Nanobody substitutions against the APC4 WD40 domain-containing protein

The starting design is a 117-residue nanobody that meets its target with all three CDR loops and part of its framework. The target is a bilaterian anaphase-promoting complex subunit 4 WD40 domain-containing protein, possibly just one domain of it. Every structure and binding outcome here is computed, not measured.

Target sequence: MEVFKPAAPEKGPGPRDGVHPKATRLPSAPALDVDWQNNTTFASCSTDMCIHVCRLGCDRPVKTFQGHTNEVNAIKWDPSGMLLASCSDDMTLKIWSMKQDTCVHDLQAHSKEIYTIKWSPTGPATSNPNSSIMLASASFDSTVRLWDVERGVCIHTLTKHQEPVYSVAFSPDGKYLASGSFDKCVHIWNTQSGSLVHSYRGTGGIFEVCWNARGDKVGASASDGSVCVLDLRK

Starting design: EVQLVESGGGLVQTGGSLRLSCTASGSIRSFAFMGWYRQVPGTQYELVAGIFKGGITEYEDSVKGRFTISRDNAKNTLYLQMNSLKPEDTGMYYCAGALKGELPLSWGQGTQVTVSS

Co-folded model of the target and the binder:
Amino acid sequence: MEVFKPAAPEKGPGPRDGVHPKATRLPSAPALDVDWQNNTTFASCSTDMCIHVCRLGCDRPVKTFQGHTNEVNAIKWDPSGMLLASCSDDMTLKIWSMKQDTCVHDLQAHSKEIYTIKWSPTGPATSNPNSSIMLASASFDSTVRLWDVERGVCIHTLTKHQEPVYSVAFSPDGKYLASGSFDKCVHIWNTQSGSLVHSYRGTGGIFEVCWNARGDKVGASASDGSVCVLDLRK
Amino acid sequence: EVQLVESGGGLVQTGGSLRLSCTASGSIRSFAFMGWYRQVPGTQYELVAGIFKGGITEYEDSVKGRFTISRDNAKNTLYLQMNSLKPEDTGMYYCAGALKGELPLSWGQGTQVTVSS
């Protein structure tokens, strides 16, 4: 395990303003999350409890999903772009399709706010086409849940964290899940069995975890400014 | 890209107070974590106070009871209220935030706090 603490930026000129994405002028609040469906269509969510699907060159959303009763914290298209997942302070995770106005699944099991979600990198549109499609959710109830989206059921409730969970990430082959929490821990889970595989205790609350492309290392960012790298082959 | 701009630093006598402000170009609601860090030249920076989405706060031991972190979502601003200042609190203070999907923090430019005897 290696721990890095990047230097704070030195005082100097601000970032250059030479490259700005062309923004669609919307009267709504700033987005809390965005995710691209494809090269021209994206979803966004904000504090208005709605999810808007927008296409470049259009002044208005091409679809609006309503149903959440509090802030929508994260949205993610599945790898195929067929389904959109959303999670909210209303403690629900919802699955949407462009083919209908109401959600395909309304997933209610978390007992506190759901902060983030990730799709497994599995199924027909992925490098792992024969593995089951899963969704992971991280909640302020200190649990991570794994969901079978086709059946609309919770497969595993992953309990070890003692504080709110802020990040989850699947390994590139979908066999493992990393989770990071305010409790300063990163846990690595087997996605098939739901078993804890590894634990690491850091020096600050964990707000982001990610896997390298090979799937043998996990990076984690902490509130003390450190970044640690876990090597799972050891 | 979200920019963070600090203000409110300056020179103050021991026992005095300052309030630091950090204004974001985007919504501060999108940060998983925001914090104030300080650095004396030649040392590593340290987290002074932090606030996670959902309201959990943390403080360095030496500032507990004297400093208060807060956020005003309507003004898109993070604050650090610094009371009972000591010469040991002197340093460059940075606002930083954690955006979803990014490992490194997004940092402001810093504001100097100097506490005289």

Numbering is sequential along each chain, not an antibody scheme. In CDR1, R29 forms a salt bridge with target E71, A32 touches target Y115, and F33 rests on target F207 and S223. In CDR2, F52 lies against target Y166, F182, G205 and S223. CDR3 reaches target Y115 through K100, E208 and C210 through L103, and F207 through L105. Framework Y45 lies along the target's N-terminal segment. All substitutions are in the binder, each made on the baseline, the best design so far.

In terms of predicted binding, G54S+L103F is a step backward from the baseline. In CDR2, S54 contacts target F140, which glycine only grazed, and hydrogen bonds to target Y166, while binder K53 loses its own bond to that tyrosine. In CDR3, F103 adds target G219 and V227 but gives up leucine's backbone hydrogen bond to target S221. The lost bonds may outweigh the added packing.

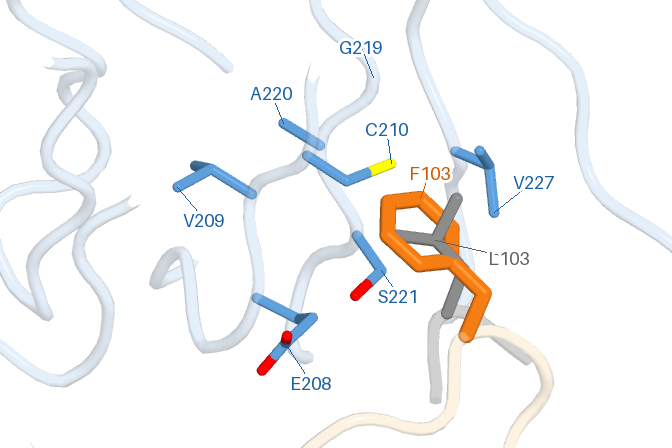
L103F beside target E208, C210, S221 and V227, with the old side chain gray, the new one orange and target residues blue. Dashes in these pictures mark polar contacts in a single prediction; the text follows the consensus of the predictions, so the two can differ.

The G54S+E58D variant, modelled with the target, is seemingly a much weaker binder. S54 again takes over the bond to target Y166 from binder K53. In CDR2, E58 lay against target F182 and hydrogen bonded to target S223, and D58 does neither. Aspartate keeps the charge but is one carbon shorter, so reach may matter, though E58D is not tested alone.

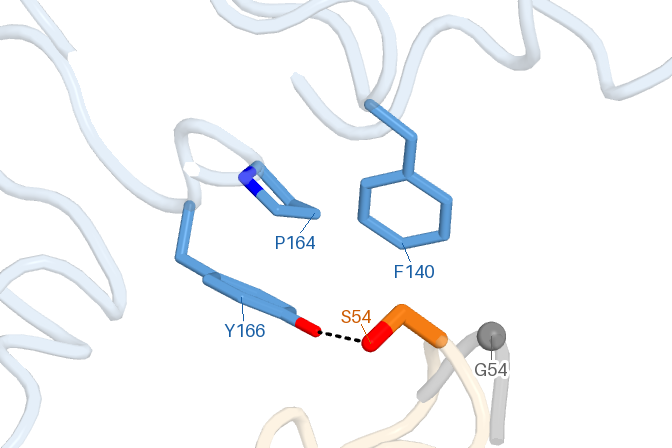
G54S with target F140, P164 and Y166.

Following E102R+L103H, the nanobody is predicted to bind more weakly. CDR3 position 102 is marginal to the interface with either charge. H103 retains only target C210, losing E208, A220 and the bond to S221, and binder Y45 loses some of its hold on the target's N-terminus. A polar ring may fit this spot less well than leucine.

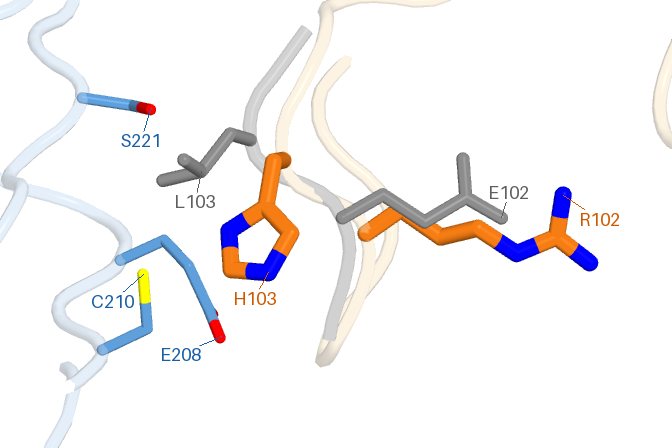
L103H and E102R with target E208, C210 and S221, the old binder overlaid on the new pose.

With S27D+F33K, the prediction is much worse binding. D27 touches target P30 as serine did. K33 keeps target F207 but loses S223, the nanobody shifts, and binder A32 loses its backbone bond to target Y115. A charged, flexible chain is plausibly a poor replacement for a ring beside F207, although the two substitutions cannot be separated.

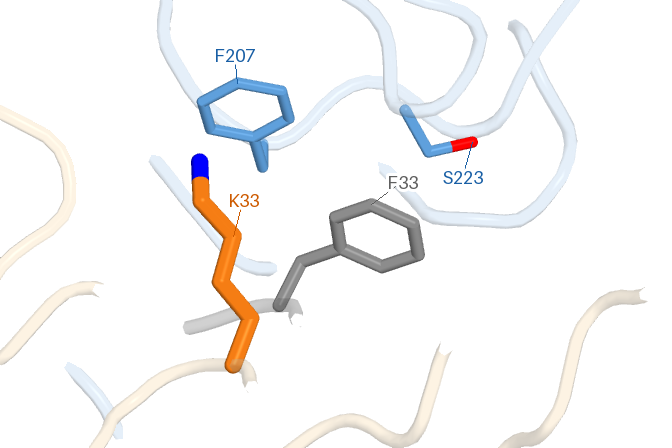
F33K with target F207 and S223.

The G54K variant loses predicted affinity. Where glycine hardly reached the target, lysine forms salt bridges with target E71 and D89, hydrogen bonds to N73 and contacts F140. These gains do not explain the result. Glycine may allow a loop shape that other residues strain, which would also fit both G54S designs.

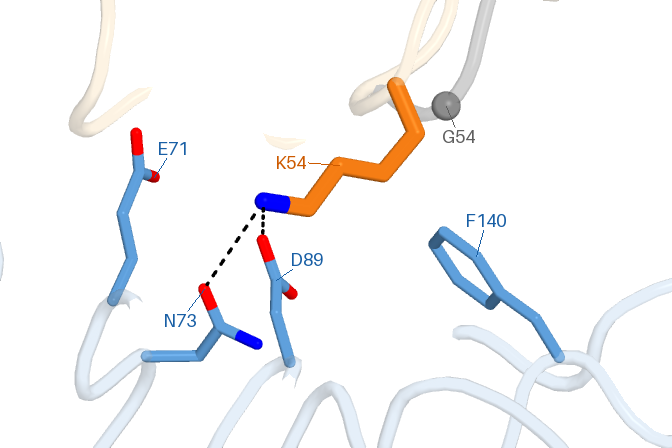
G54K with target E71, N73, D89 and F140.

For predicted binding, S30R is neither a gain nor a loss. In CDR1, arginine settles against target A31 and L32, which serine only brushed. It finds no salt bridge, and the extra contact appears to be worth little. The baseline keeps S30.

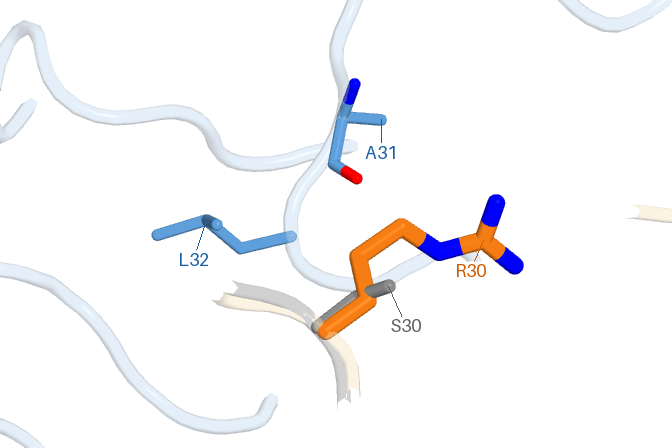
S30R with target A31 and L32.

Modelled in the complex, F33L looks like a weaker binder. Leucine still touches target F207 and S223, while binder Y45 gains target P9 but loses its hydrogen bonds to K5 and P6. Together with F33K, this suggests that the broad, flat ring helps seat the nanobody in a way that hydrophobicity alone does not.

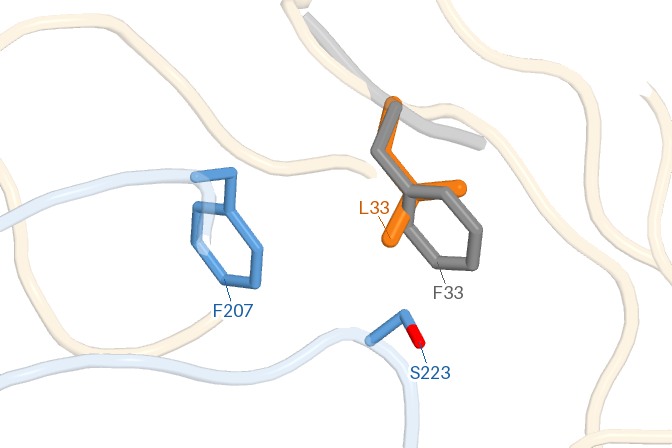
F33L with target F207 and S223.

After F31S+G101P, the nanobody is expected to bind far more weakly. In CDR1, F31 only skimmed target Y115, and serine makes no lasting contact. In CDR3, P101 touches target F207, but glycine's backbone bond to target E208 disappears and the pose moves. Proline lacks an amide hydrogen and stiffens the loop, while F31 may have supported CDR1, so either could be responsible.

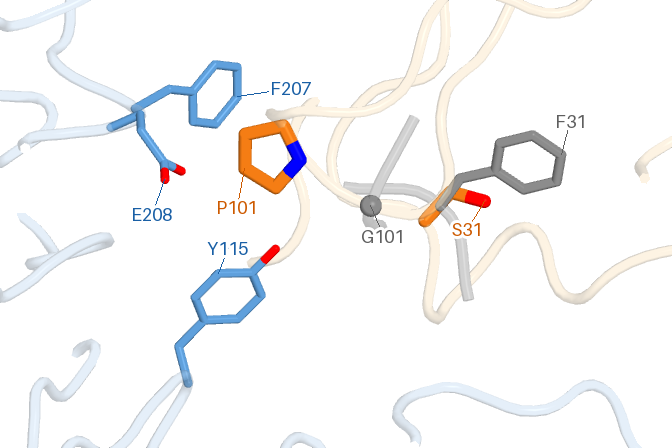
G101P and F31S with target Y115, F207 and E208, the old binder overlaid on the new pose.

The A32V+T57I variant is predicted to bind better. A32 touched only target Y115. V32 loses the backbone bond there but fits against three target rings, Y115, Y166 and F207, and binder F52 now reaches F207 too. CDR2 position 57 has no stable target contact before or after. Filling the aromatic cluster is the likelier cause, though it is not isolated. Both substitutions enter the baseline.

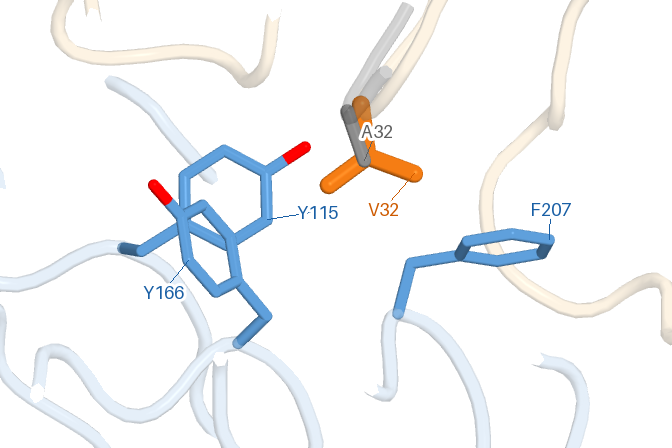
A32V with target Y115, Y166 and F207.

The I56P+E102S variant gains computed affinity. In CDR2, P56 meets target P164 and F182 just as isoleucine did. S102 stays clear of the target, whereas glutamate sat near target E208, and binder L103 loses target A220. No new contact accounts for the gain, but a stiffer CDR2 or less repulsion between acids might. Both are carried forward.

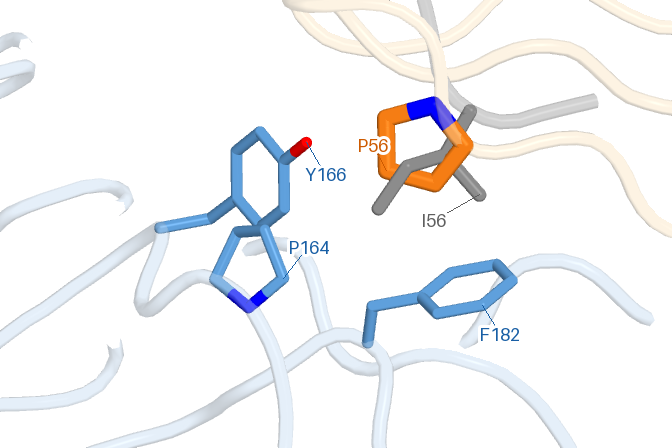
I56P with target P164, Y166 and F182.

In predicted binding, F52M+L105V is a large step backward. M52 keeps target Y166, F182 and F207 but loses G205 and S223. The shorter V105 no longer reaches target F207. The nanobody shifts, and framework Y37, Y45 and L47 lose contacts around target S223 to G225, though L47 picks up D224. Both substitutions remove nonpolar packing, and both may contribute.

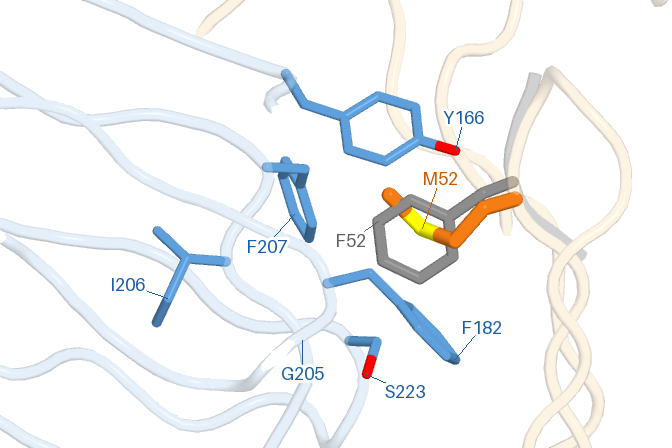
F52M with target Y166, F182, G205, F207 and S223.

F52H, as modelled, appears to be a far weaker binder. Histidine hydrogen bonds to target Y166 and gains F140 and P164, but leaves G205, F207 and S223. The pose changes and binder V32 also loses target F207. A smaller, polar ring seems unable to hold this patch together.

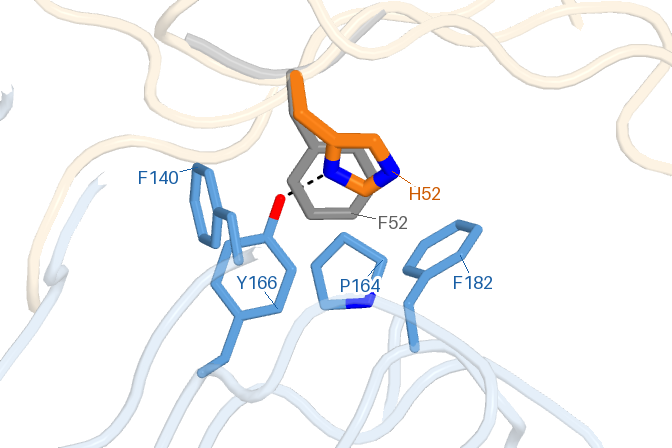
F52H with target F140, P164, Y166 and F182, the old binder overlaid on the new pose.

Following F52K, predicted binding is much weaker. Of phenylalanine's target partners, lysine retains only F182 and F207, and binder E58 loses its bond to target S223. Binder K53 gains polar contacts with target N73 and D89, but these apparently cannot make up for a charged chain among aromatic rings.

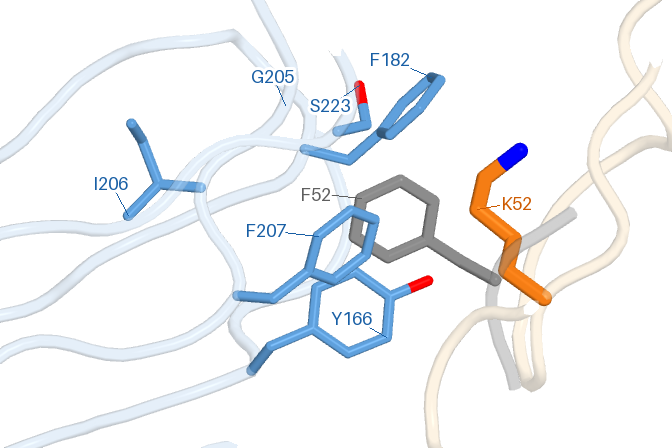
F52K with target Y166, F182, G205, F207 and S223.

With P104F, the nanobody is predicted to bind better. This CDR3 proline made no persistent contact, whereas phenylalanine reaches target V227. Covering that nonpolar side chain probably extends the interface, with no other contact lost. F104 joins the baseline.

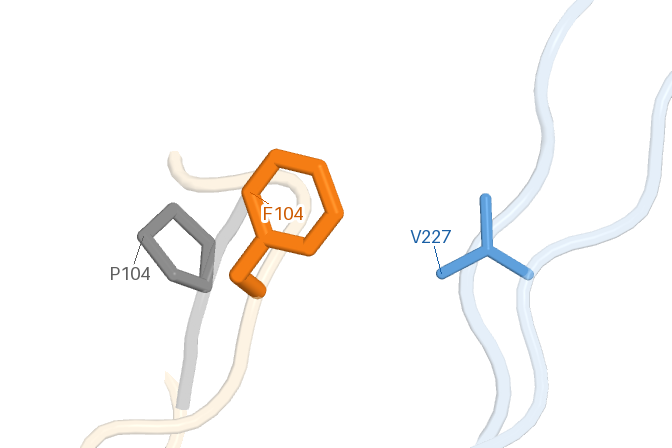
P104F with target V227.

The G101D variant keeps its predicted affinity. In the current baseline, G101 only grazes target E208. Aspartate forms salt bridges with target K76 and K118 but also sits near the target's acidic D33 and E208, and binder K100 loses its bond to target N73. Attraction and repulsion may cancel. G101 stays.

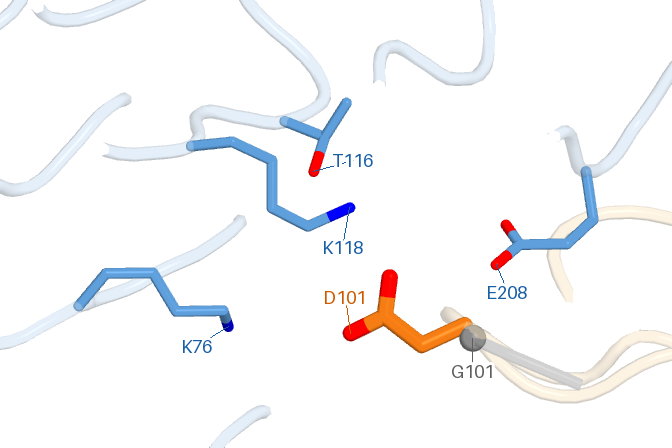
G101D with target K76, K118 and E208.

For computed binding, F52L+E58Y is a major step backward. L52 holds only target Y166 and F182, and Y58 loses glutamate's contacts with target F182 and S223. Binder L103 loses its bond to target S221 and L105 leaves target F207, despite new polar contacts from binder K53 and G101. As in the other replacements of F52, contact with target G205 and S223 is gone, although E58Y may share the cost.

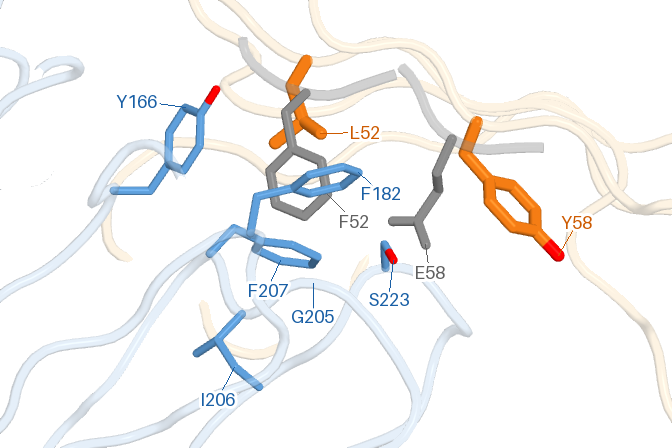
F52L and E58Y with target Y166, F182, G205, F207 and S223.

The best design overall carries A32V+I56P+T57I+E102S+P104F. It is predicted to bind far better than the start, with a confidently modelled interface.

Final design: EVQLVESGGGLVQTGGSLRLSCTASGSIRSFVFMGWYRQVPGTQYELVAGIFKGGPIEYEDSVKGRFTISRDNAKNTLYLQMNSLKPEDTGMYYCAGALKGSLFLSWGQGTQVTVSS

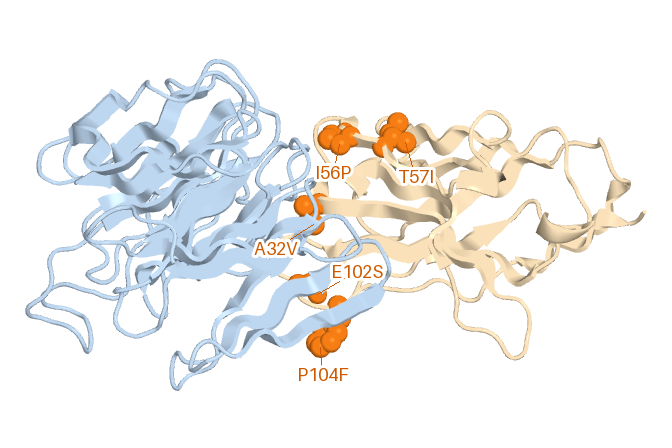
The final complex, with the target pale blue, the binder pale orange and the substituted side chains as orange spheres.

The predictions favor a binder that fills the aromatic surface formed by target Y115, Y166, F182 and F207. Phenylalanine at binder 52 is the clearest requirement, with another phenylalanine at 33 and, probably, valine at 32. In CDR3 they favor phenylalanine at 104 against target V227, and retaining L103 by target C210 and S221 and L105 on target F207. The best design also keeps polar anchors: binder R29 and K53 to target E71, K100 to the backbone of target N73 and Y115, and Y37 and E58 to target S223. Proline at binder 56 and serine at 102 are favored as a pair.

The predictions argue against smaller or polar residues at binder 33 and 52 and against replacing G54. With less certainty, they also argue against changing E58 or placing proline at 101. Added charges at binder 30, 54 and 101 make new contacts without improving predicted binding, so nonpolar fit appears to serve this target better than extra salt bridges.